# Mutating a minibinder against a DMP19 family protein

The target is a DMP19 family protein from Asticcacaulis: MTGYWRLIEPYWENVSIYDGYDVFRKAFDTLPESSQHLFAAHWAQSEIYNGGFDQFFDNSTGVLALEAIERFKALGMPKIAALLKHSVDRLGETYPHDREERQEKLESLSEGFEDGLFFDLIDTEAGGLKIAADLYASKVLN

The starting minibinder is: RRRRRIRRIRRRMANRARFLRRLVEEERDIVENGGDPEDIAYYLFLLEQFIRRAAEDAAELAELEQ

Predicted complex (target, then binder):
Amino acid sequence: MTGYWRLIEPYWENVSIYDGYDVFRKAFDTLPESSQHLFAAHWAQSEIYNGGFDQFFDNSTGVLALEAIERFKALGMPKIAALLKHSVDRLGETYPHDREERQEKLESLSEGFEDGLFFDLIDTEAGGLKIAADLYASKVLN
Amino acid sequence: RRRRRIRRIRRRMANRARFLRRLVEEERDIVENGGDPEDIAYYLFLLEQFIRRAAEDAAELAELEQ
């Protein structure tokens, strides 16, 4: 099965997560909806697999957090979405899109995140992200 | 503060070690089985992010432990 990367690769260089939320928002909103789902889920799983929720929020990738919640749901992965939402909610009633504010909230937390549960769910829910995303992509490309 | 930051970085490094083992096995399997170029590109992206984040953490940890 051809991978879902085909739906995000054409836009990869055009959507910056490194230049602040407003720049991200403007570019991300130009993507087809299917590419939006896959872009957000791909980045989130890459970062959280890499260094946990802590890394995801600490890095510029945190601009994706609210989108990733909705996009995991769209890909048929509501348990991962709920875990991500729970993690997001620990950063306050209003999610800090600004990286410095987000980093300050992270410094105030006394306990870590449920990284282990993420690792279990990302591999098993809907057959795992790659399988779920590839199936979604095959339907879109049909 | 500093001690808390060091613990957070070390936790990331431990997560990354677990992730690396999976990436290496999956990339190797695809290459050995004549994998689809798009699957290869997918795993190369993940490996590139691994390398980038590992280098960033190593550099920050060195600064904090001086």

All structures here are predicted, and every verdict on binding is computed from them rather than measured.

1. Does valine in place of the binder's Arg12 leave the target bound more firmly? No, less firmly, by prediction, so the starting sequence remains the working design. Arg12, on the first helix, lies against the target's Gly51 and Gln55 and forms salt bridges with Asp54 and Asp58. Short, uncharged valine cannot make such bridges, a likely cause, though the variant cannot be placed reliably on the target.

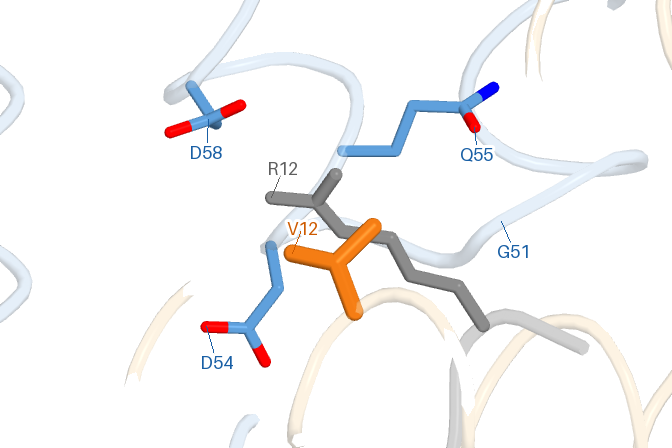
Valine (orange) in place of Arg12 (gray), with the target's Gly51, Asp54, Gln55 and Asp58 in blue. Each close-up shows one of several predicted models, with close polar atoms joined by dashes; the description keeps to bonds found in a majority of the models.

2. With glutamate in place of Arg5, does the binder hold the target more or less avidly? Far less avidly, the prediction suggests. Arg5 forms a salt bridge with the target's Asp58, which glutamate would probably repel, although the variant's position is too uncertain to assign contacts.

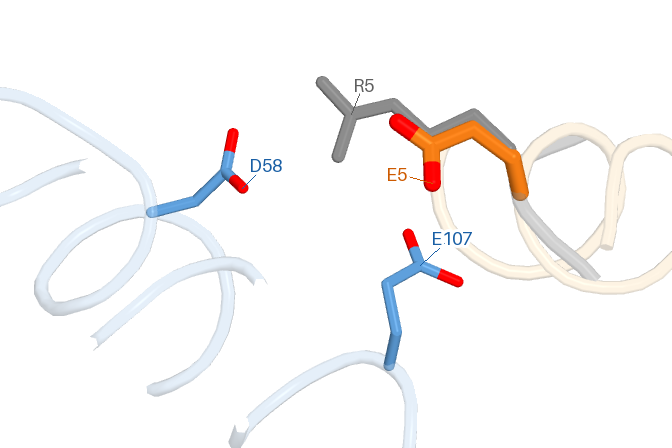
Glutamate in place of Arg5, overlaid on the earlier pose, with the target's Asp58 and Glu107.

3. Where does the variant with lysine in place of Arg52 stand relative to the working design? About level in predicted binding, and it is not kept. Both side chains are positive and only graze the target's Tyr18.

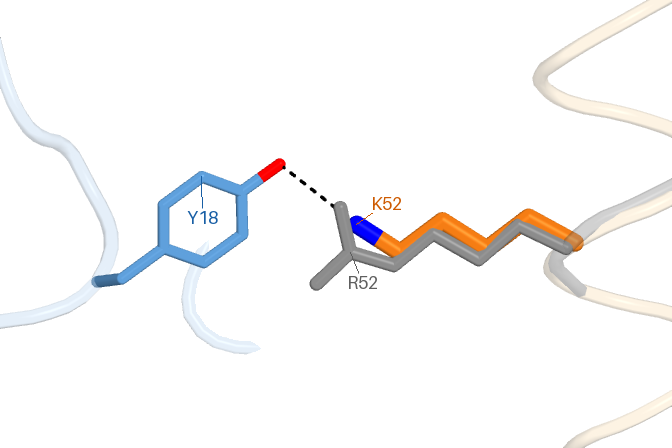
Lysine in place of Arg52, with the target's Tyr18.

4. Would tyrosine in place of Glu38 be worth keeping? Yes, predicted binding improves, and it joins the working design. Glu38, on the second helix, pairs with the target's Arg6, whereas tyrosine rests against Gly3, Trp5 and Arg6. The ring's broader contact apparently outweighs the lost salt bridge.

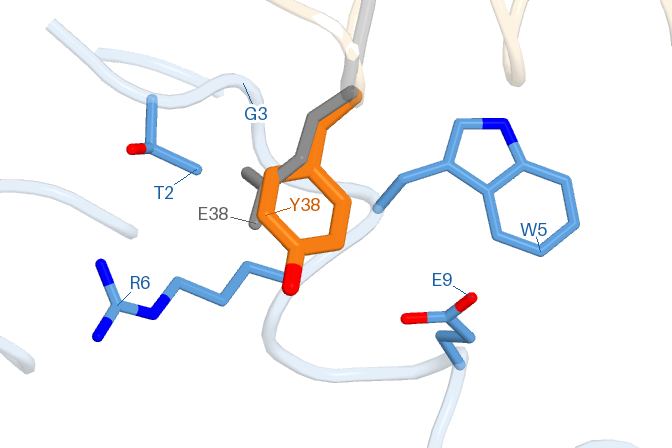
Tyrosine in place of Glu38, with the target's Gly3, Trp5 and Arg6.

5. Are tyrosine in place of Phe19 and leucine in place of Tyr42 together deleterious to binding? No, they are predicted to be advantageous, and both are carried forward. Tyr19 touches the target's Tyr49 and regains a contact with Asn50 that Phe19 has in the starting design. Leu42 keeps the target's Tyr4, His42 and Lys130 as neighbors and adds Trp5. Elsewhere, the binder's Asp36 gains a hydrogen bond to the target's Thr2, while its Arg22 loses one to Tyr49. Neither mutation can be credited alone.

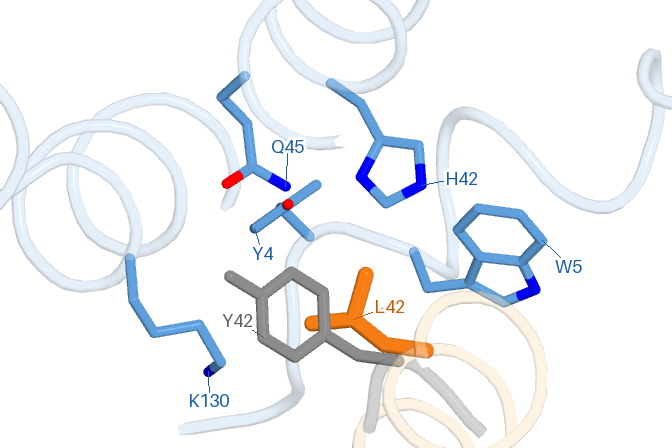
Leucine in place of Tyr42, with the target's Tyr4, Trp5, His42 and Lys130.

6. Does asparagine in place of Arg12 make this a better binder? No, a far worse one, as modelled. A hydrogen bond to the target's Asp58 replaces the salt bridges to Asp54 and Asp58, and the binder's Arg8 also loses Asp54, though its Arg11 picks that partner up. Polarity seems a poor substitute for arginine's charge and reach.

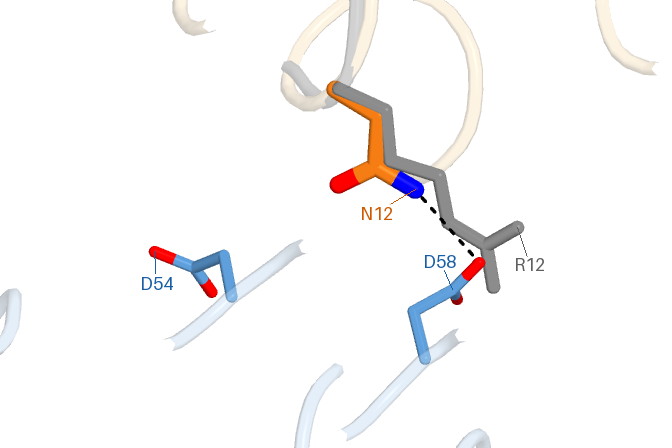
Asparagine in place of Arg12, the old binder overlaid on the new pose, with the target's Asp54 and Asp58.

7. Does leucine in place of Arg18 give a firmer hold than the working design has? No, the predicted hold is much weaker. Either residue leans on the target's Phe119. Arginine's flat, charged end may suit that ring better, and the binder's Asp36 loses hydrogen bonds to the target's Thr2 and Gly3, but the contacts do not clearly explain so large a drop.

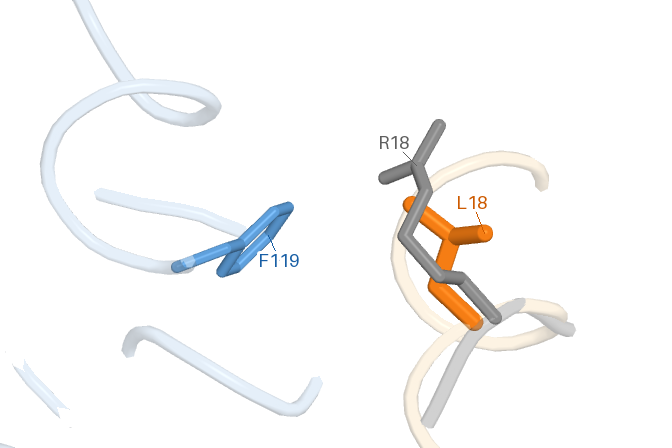
Leucine in place of Arg18, with the target's Phe119.

8. With arginine in place of Ala41, methionine in place of Leu42 and histidine in place of Phe45, is binding more or less avid? More avid, by prediction, and all three enter the working design. Arg41 trades alanine's contact with the target's Trp5 for a salt bridge to Glu9. Met42 keeps leucine's partners. His45, like phenylalanine, nestles among the target's Trp5, Trp12, His42 and Trp43, but also hydrogen-bonds to His42. The new polar contacts plausibly help, though no mutation is tested separately.

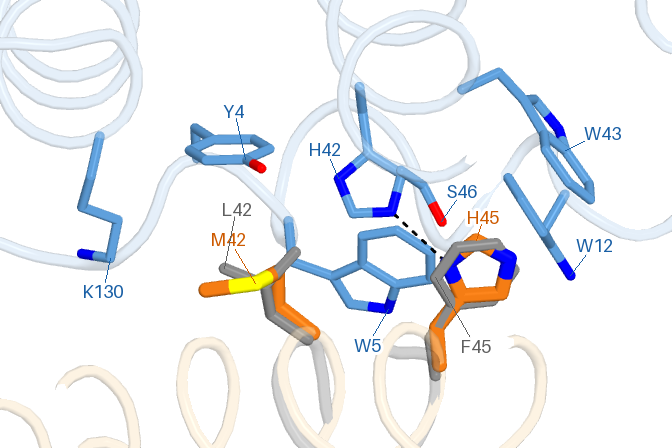
Histidine in place of Phe45 and methionine in place of Leu42, with the target's Tyr4, Trp5, Trp12, His42 and Trp43.

9. Where does a variant stand with asparagine in place of Arg12, arginine in place of Ala14 and tryptophan in place of Arg53? Behind the working design in predicted binding. Asn12 touches only the target's Gly51, and position 14 has no lasting contact either way. Trp53 spreads over the target's Trp43, Ser46, Glu47 and Asn50 but gives up arginine's salt bridge to Glu47. Lost charge pairing is the likely cost.

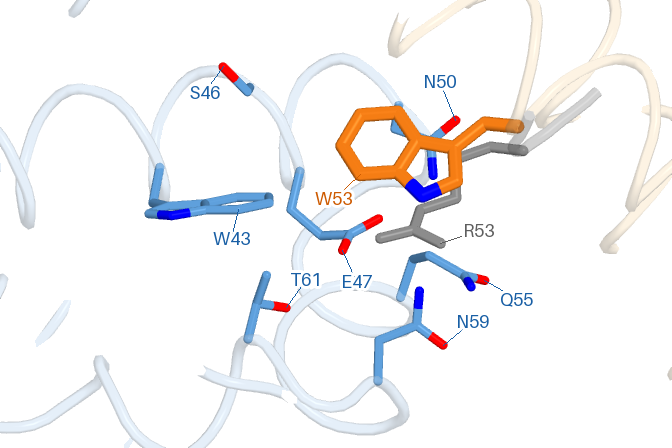
Tryptophan in place of Arg53, with the target's Trp43, Ser46, Glu47 and Asn50.

10. Would asparagine in place of Arg12, alone, be worth adopting in the present working design? No, predicted binding declines sharply. The bridges to the target's Asp54 and Asp58 disappear again, and the binder's Asn15 lets go of the target's Gly51 and Asp115, suggesting that Arg12 also steadies its neighbors.

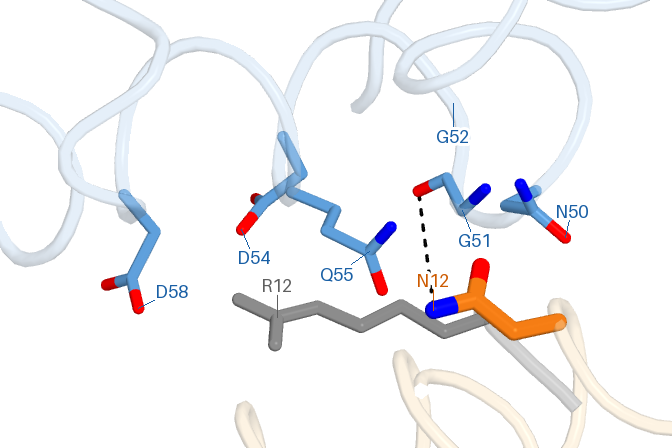
Asparagine in place of Arg12, with the target's Gly51, Asp54, Gln55 and Asp58.

11. Are aspartate in place of Leu46 and isoleucine in place of Leu47 deleterious? Yes, the pair is predicted to weaken binding. Leu46 sits against the target's His42 and Ser46, and aspartate hydrogen-bonds to both, while position 47 stays out of the interface. Those bonds may not repay the cost of stripping water from a charged group, though an effect of isoleucine cannot be excluded.

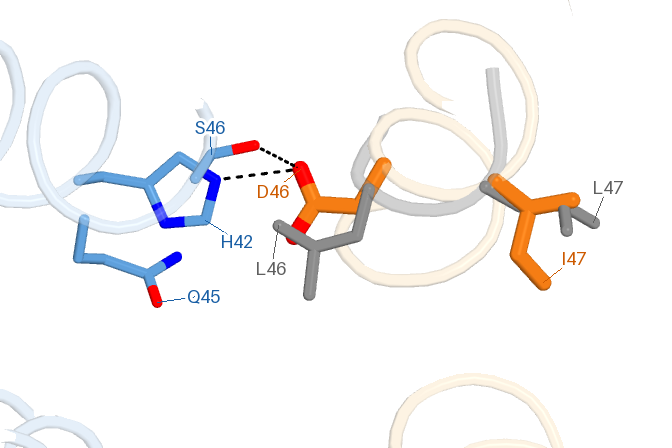
Aspartate in place of Leu46 and isoleucine in place of Leu47, with the target's His42, Gln45 and Ser46.

12. Do asparagine in place of Arg12 and leucine in place of Glu65 leave the target bound more firmly? No, less firmly, as computed. Asn12 touches the target's Gly51 and hydrogen-bonds to Gln55, which apparently cannot replace the salt bridges. Neither residue at position 65 keeps contact with the target.

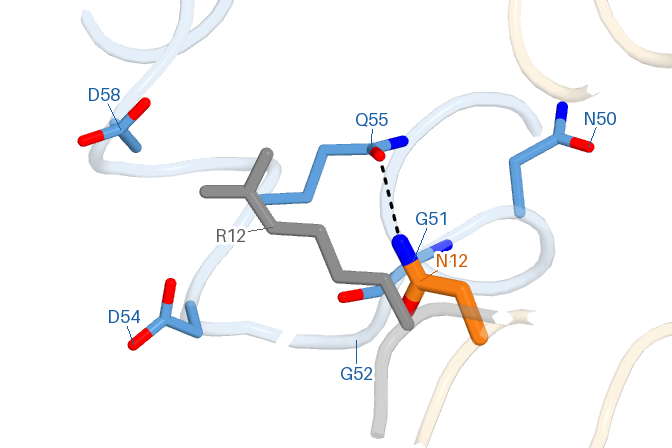
Asparagine in place of Arg12, with the target's Asn50, Gly51, Asp54, Gln55 and Asp58.

13. With asparagine in place of Arg12, alanine in place of Arg16 and tryptophan in place of Arg53, is the target bound more or less avidly? Much less avidly, it is predicted. Positions 12 and 53 lose their salt bridges, and Ala16 merely touches the target's Asn50, where arginine hydrogen-bonds to Asn50 and Gln55. These combined polar losses probably account for the decline.

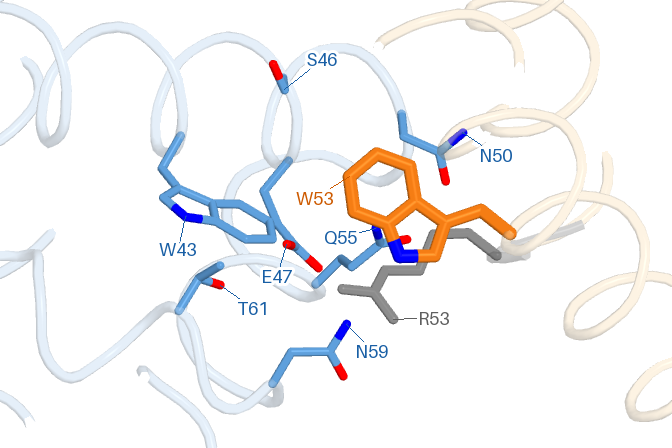
Tryptophan in place of Arg53, with the target's Trp43, Glu47, Asn50 and Gln55.

14. Where does glutamate in place of Asp36 leave the binder? Roughly level with the working design in predicted binding, so aspartate stays. The longer loop residue loses the hydrogen bond to the backbone of the target's Gly3, which therefore seems dispensable.

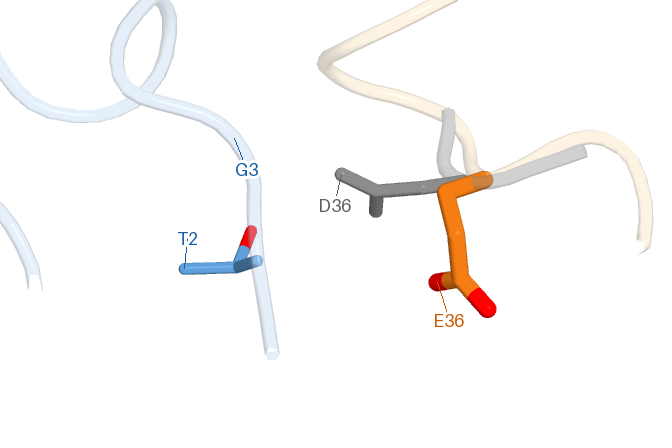
Glutamate in place of Asp36, with the target's Thr2 and Gly3.

15. Would asparagine in place of Arg12 and tryptophan in place of Arg53 be worth keeping together? No, predicted binding declines. Both positions lose their salt bridges, and new contacts from the binder's Phe50 to the target's Ser46 and Tyr49 do not make up the difference. The decline is milder than in step 13, which differs only by Ala16, so Arg16 appears useful in this background.

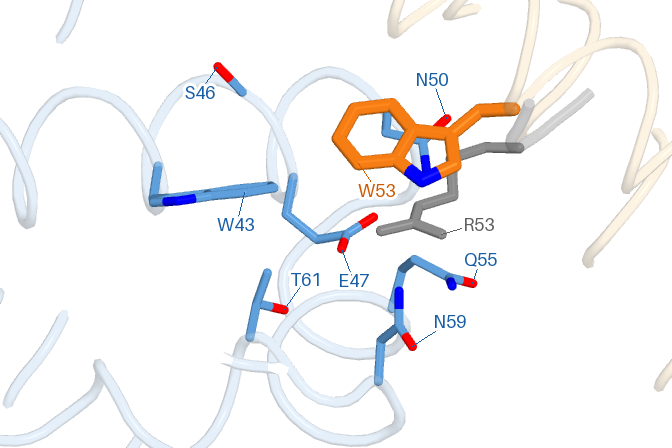
Tryptophan in place of Arg53, with the target's Trp43, Ser46, Glu47 and Asn50.

16. Are valine in place of Ile9 and tryptophan in place of Arg53 deleterious to binding? Yes, severely so in the prediction. Position 9 has no persistent target contact before or after, so suspicion falls on Trp53, which again exchanges the salt bridge to the target's Glu47 for wider surface contact.

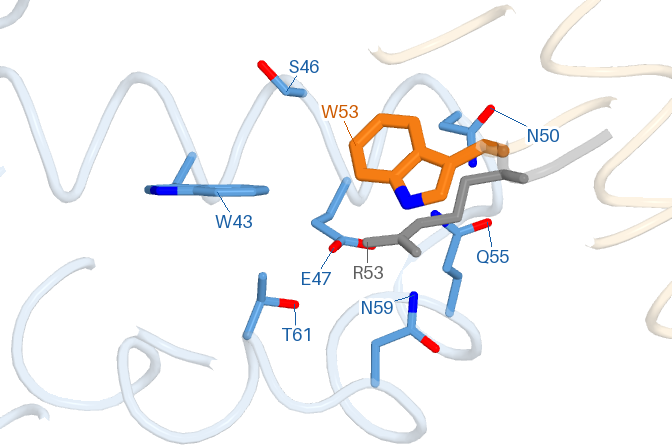
Tryptophan in place of Arg53, with the target's Trp43, Ser46, Glu47 and Gln55.

17. Does lysine in place of Arg8 make a better binder? No, a worse one, by prediction. Arg8 bridges the target's Asp54 and Asp58, while lysine reaches only Asp54. Since the charge is unchanged, arginine's longer, forked side chain seems to matter.

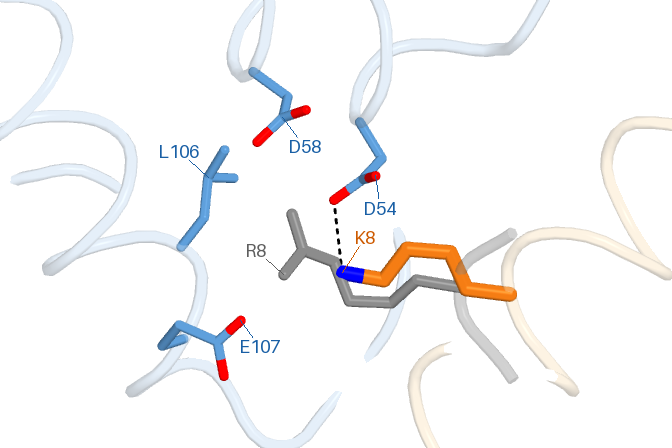
Lysine in place of Arg8, with the target's Asp54 and Asp58.

18. Does tryptophan in place of Arg53, by itself, improve the binder? No, predicted binding is far worse. The ring covers the target's Trp43, Ser46, Glu47 and Asn50, but the Glu47 salt bridge and the Gln55 contact are gone, suggesting that this site prefers charge to bulk. The contacts leave unclear why this mutation and Asn12 each cost more alone than together.

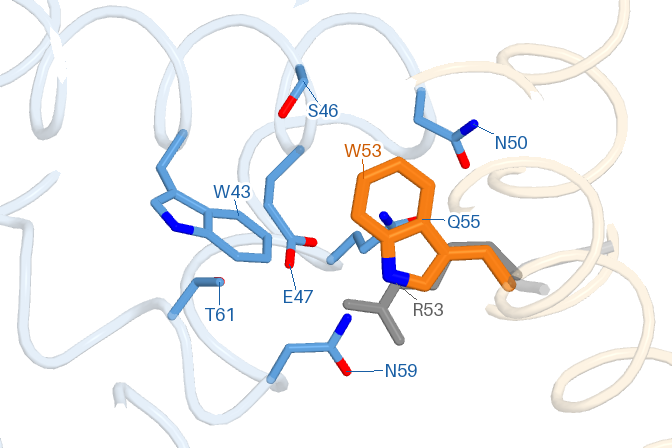
Tryptophan in place of Arg53, with the target's Trp43, Ser46, Glu47, Asn50 and Gln55.

The best design overall comes from step 8, carries Tyr19, Tyr38, Arg41, Met42 and His45, and is predicted to bind far better than the start: RRRRRIRRIRRRMANRARYLRRLVEEERDIVENGGDPYDIRMYLHLLEQFIRRAAEDAAELAELEQ

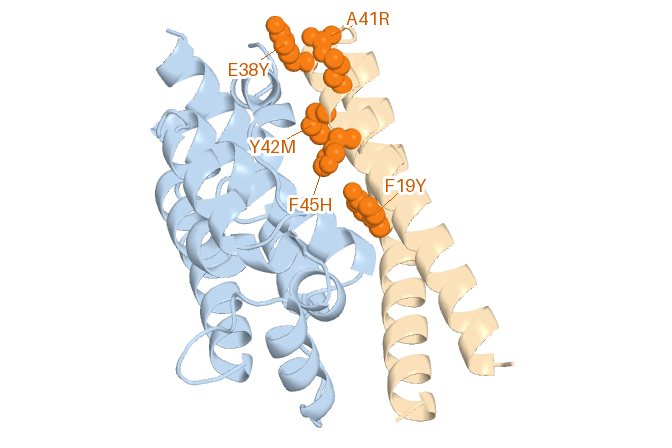
The final complex, with the target pale blue, the binder pale orange and side chains that differ from the start as orange spheres.

The predictions favor a binder that meets this target's acidic residues with arginine: at positions 5, 8 and 12 for the patch formed by Asp54 and Asp58, and at 53 for Glu47. They also favor keeping the binder's Arg18 against the target's Phe119 and, on less direct evidence, its Arg16 beside the target's Asn50 and Gln55.

Around the target's Trp5 and its neighbors, they favor tyrosine at binder position 38 and, as a group, arginine at 41, methionine at 42 and a hydrogen-bonding ring at 45. Tyrosine at 19 and a nonpolar residue at 46 have support only from paired mutations. The changes to avoid, by these predictions, are reversing the charge at 5, settling for lysine at 8, putting neutral side chains at 12, 18 or 53, and probably placing an acid at 46.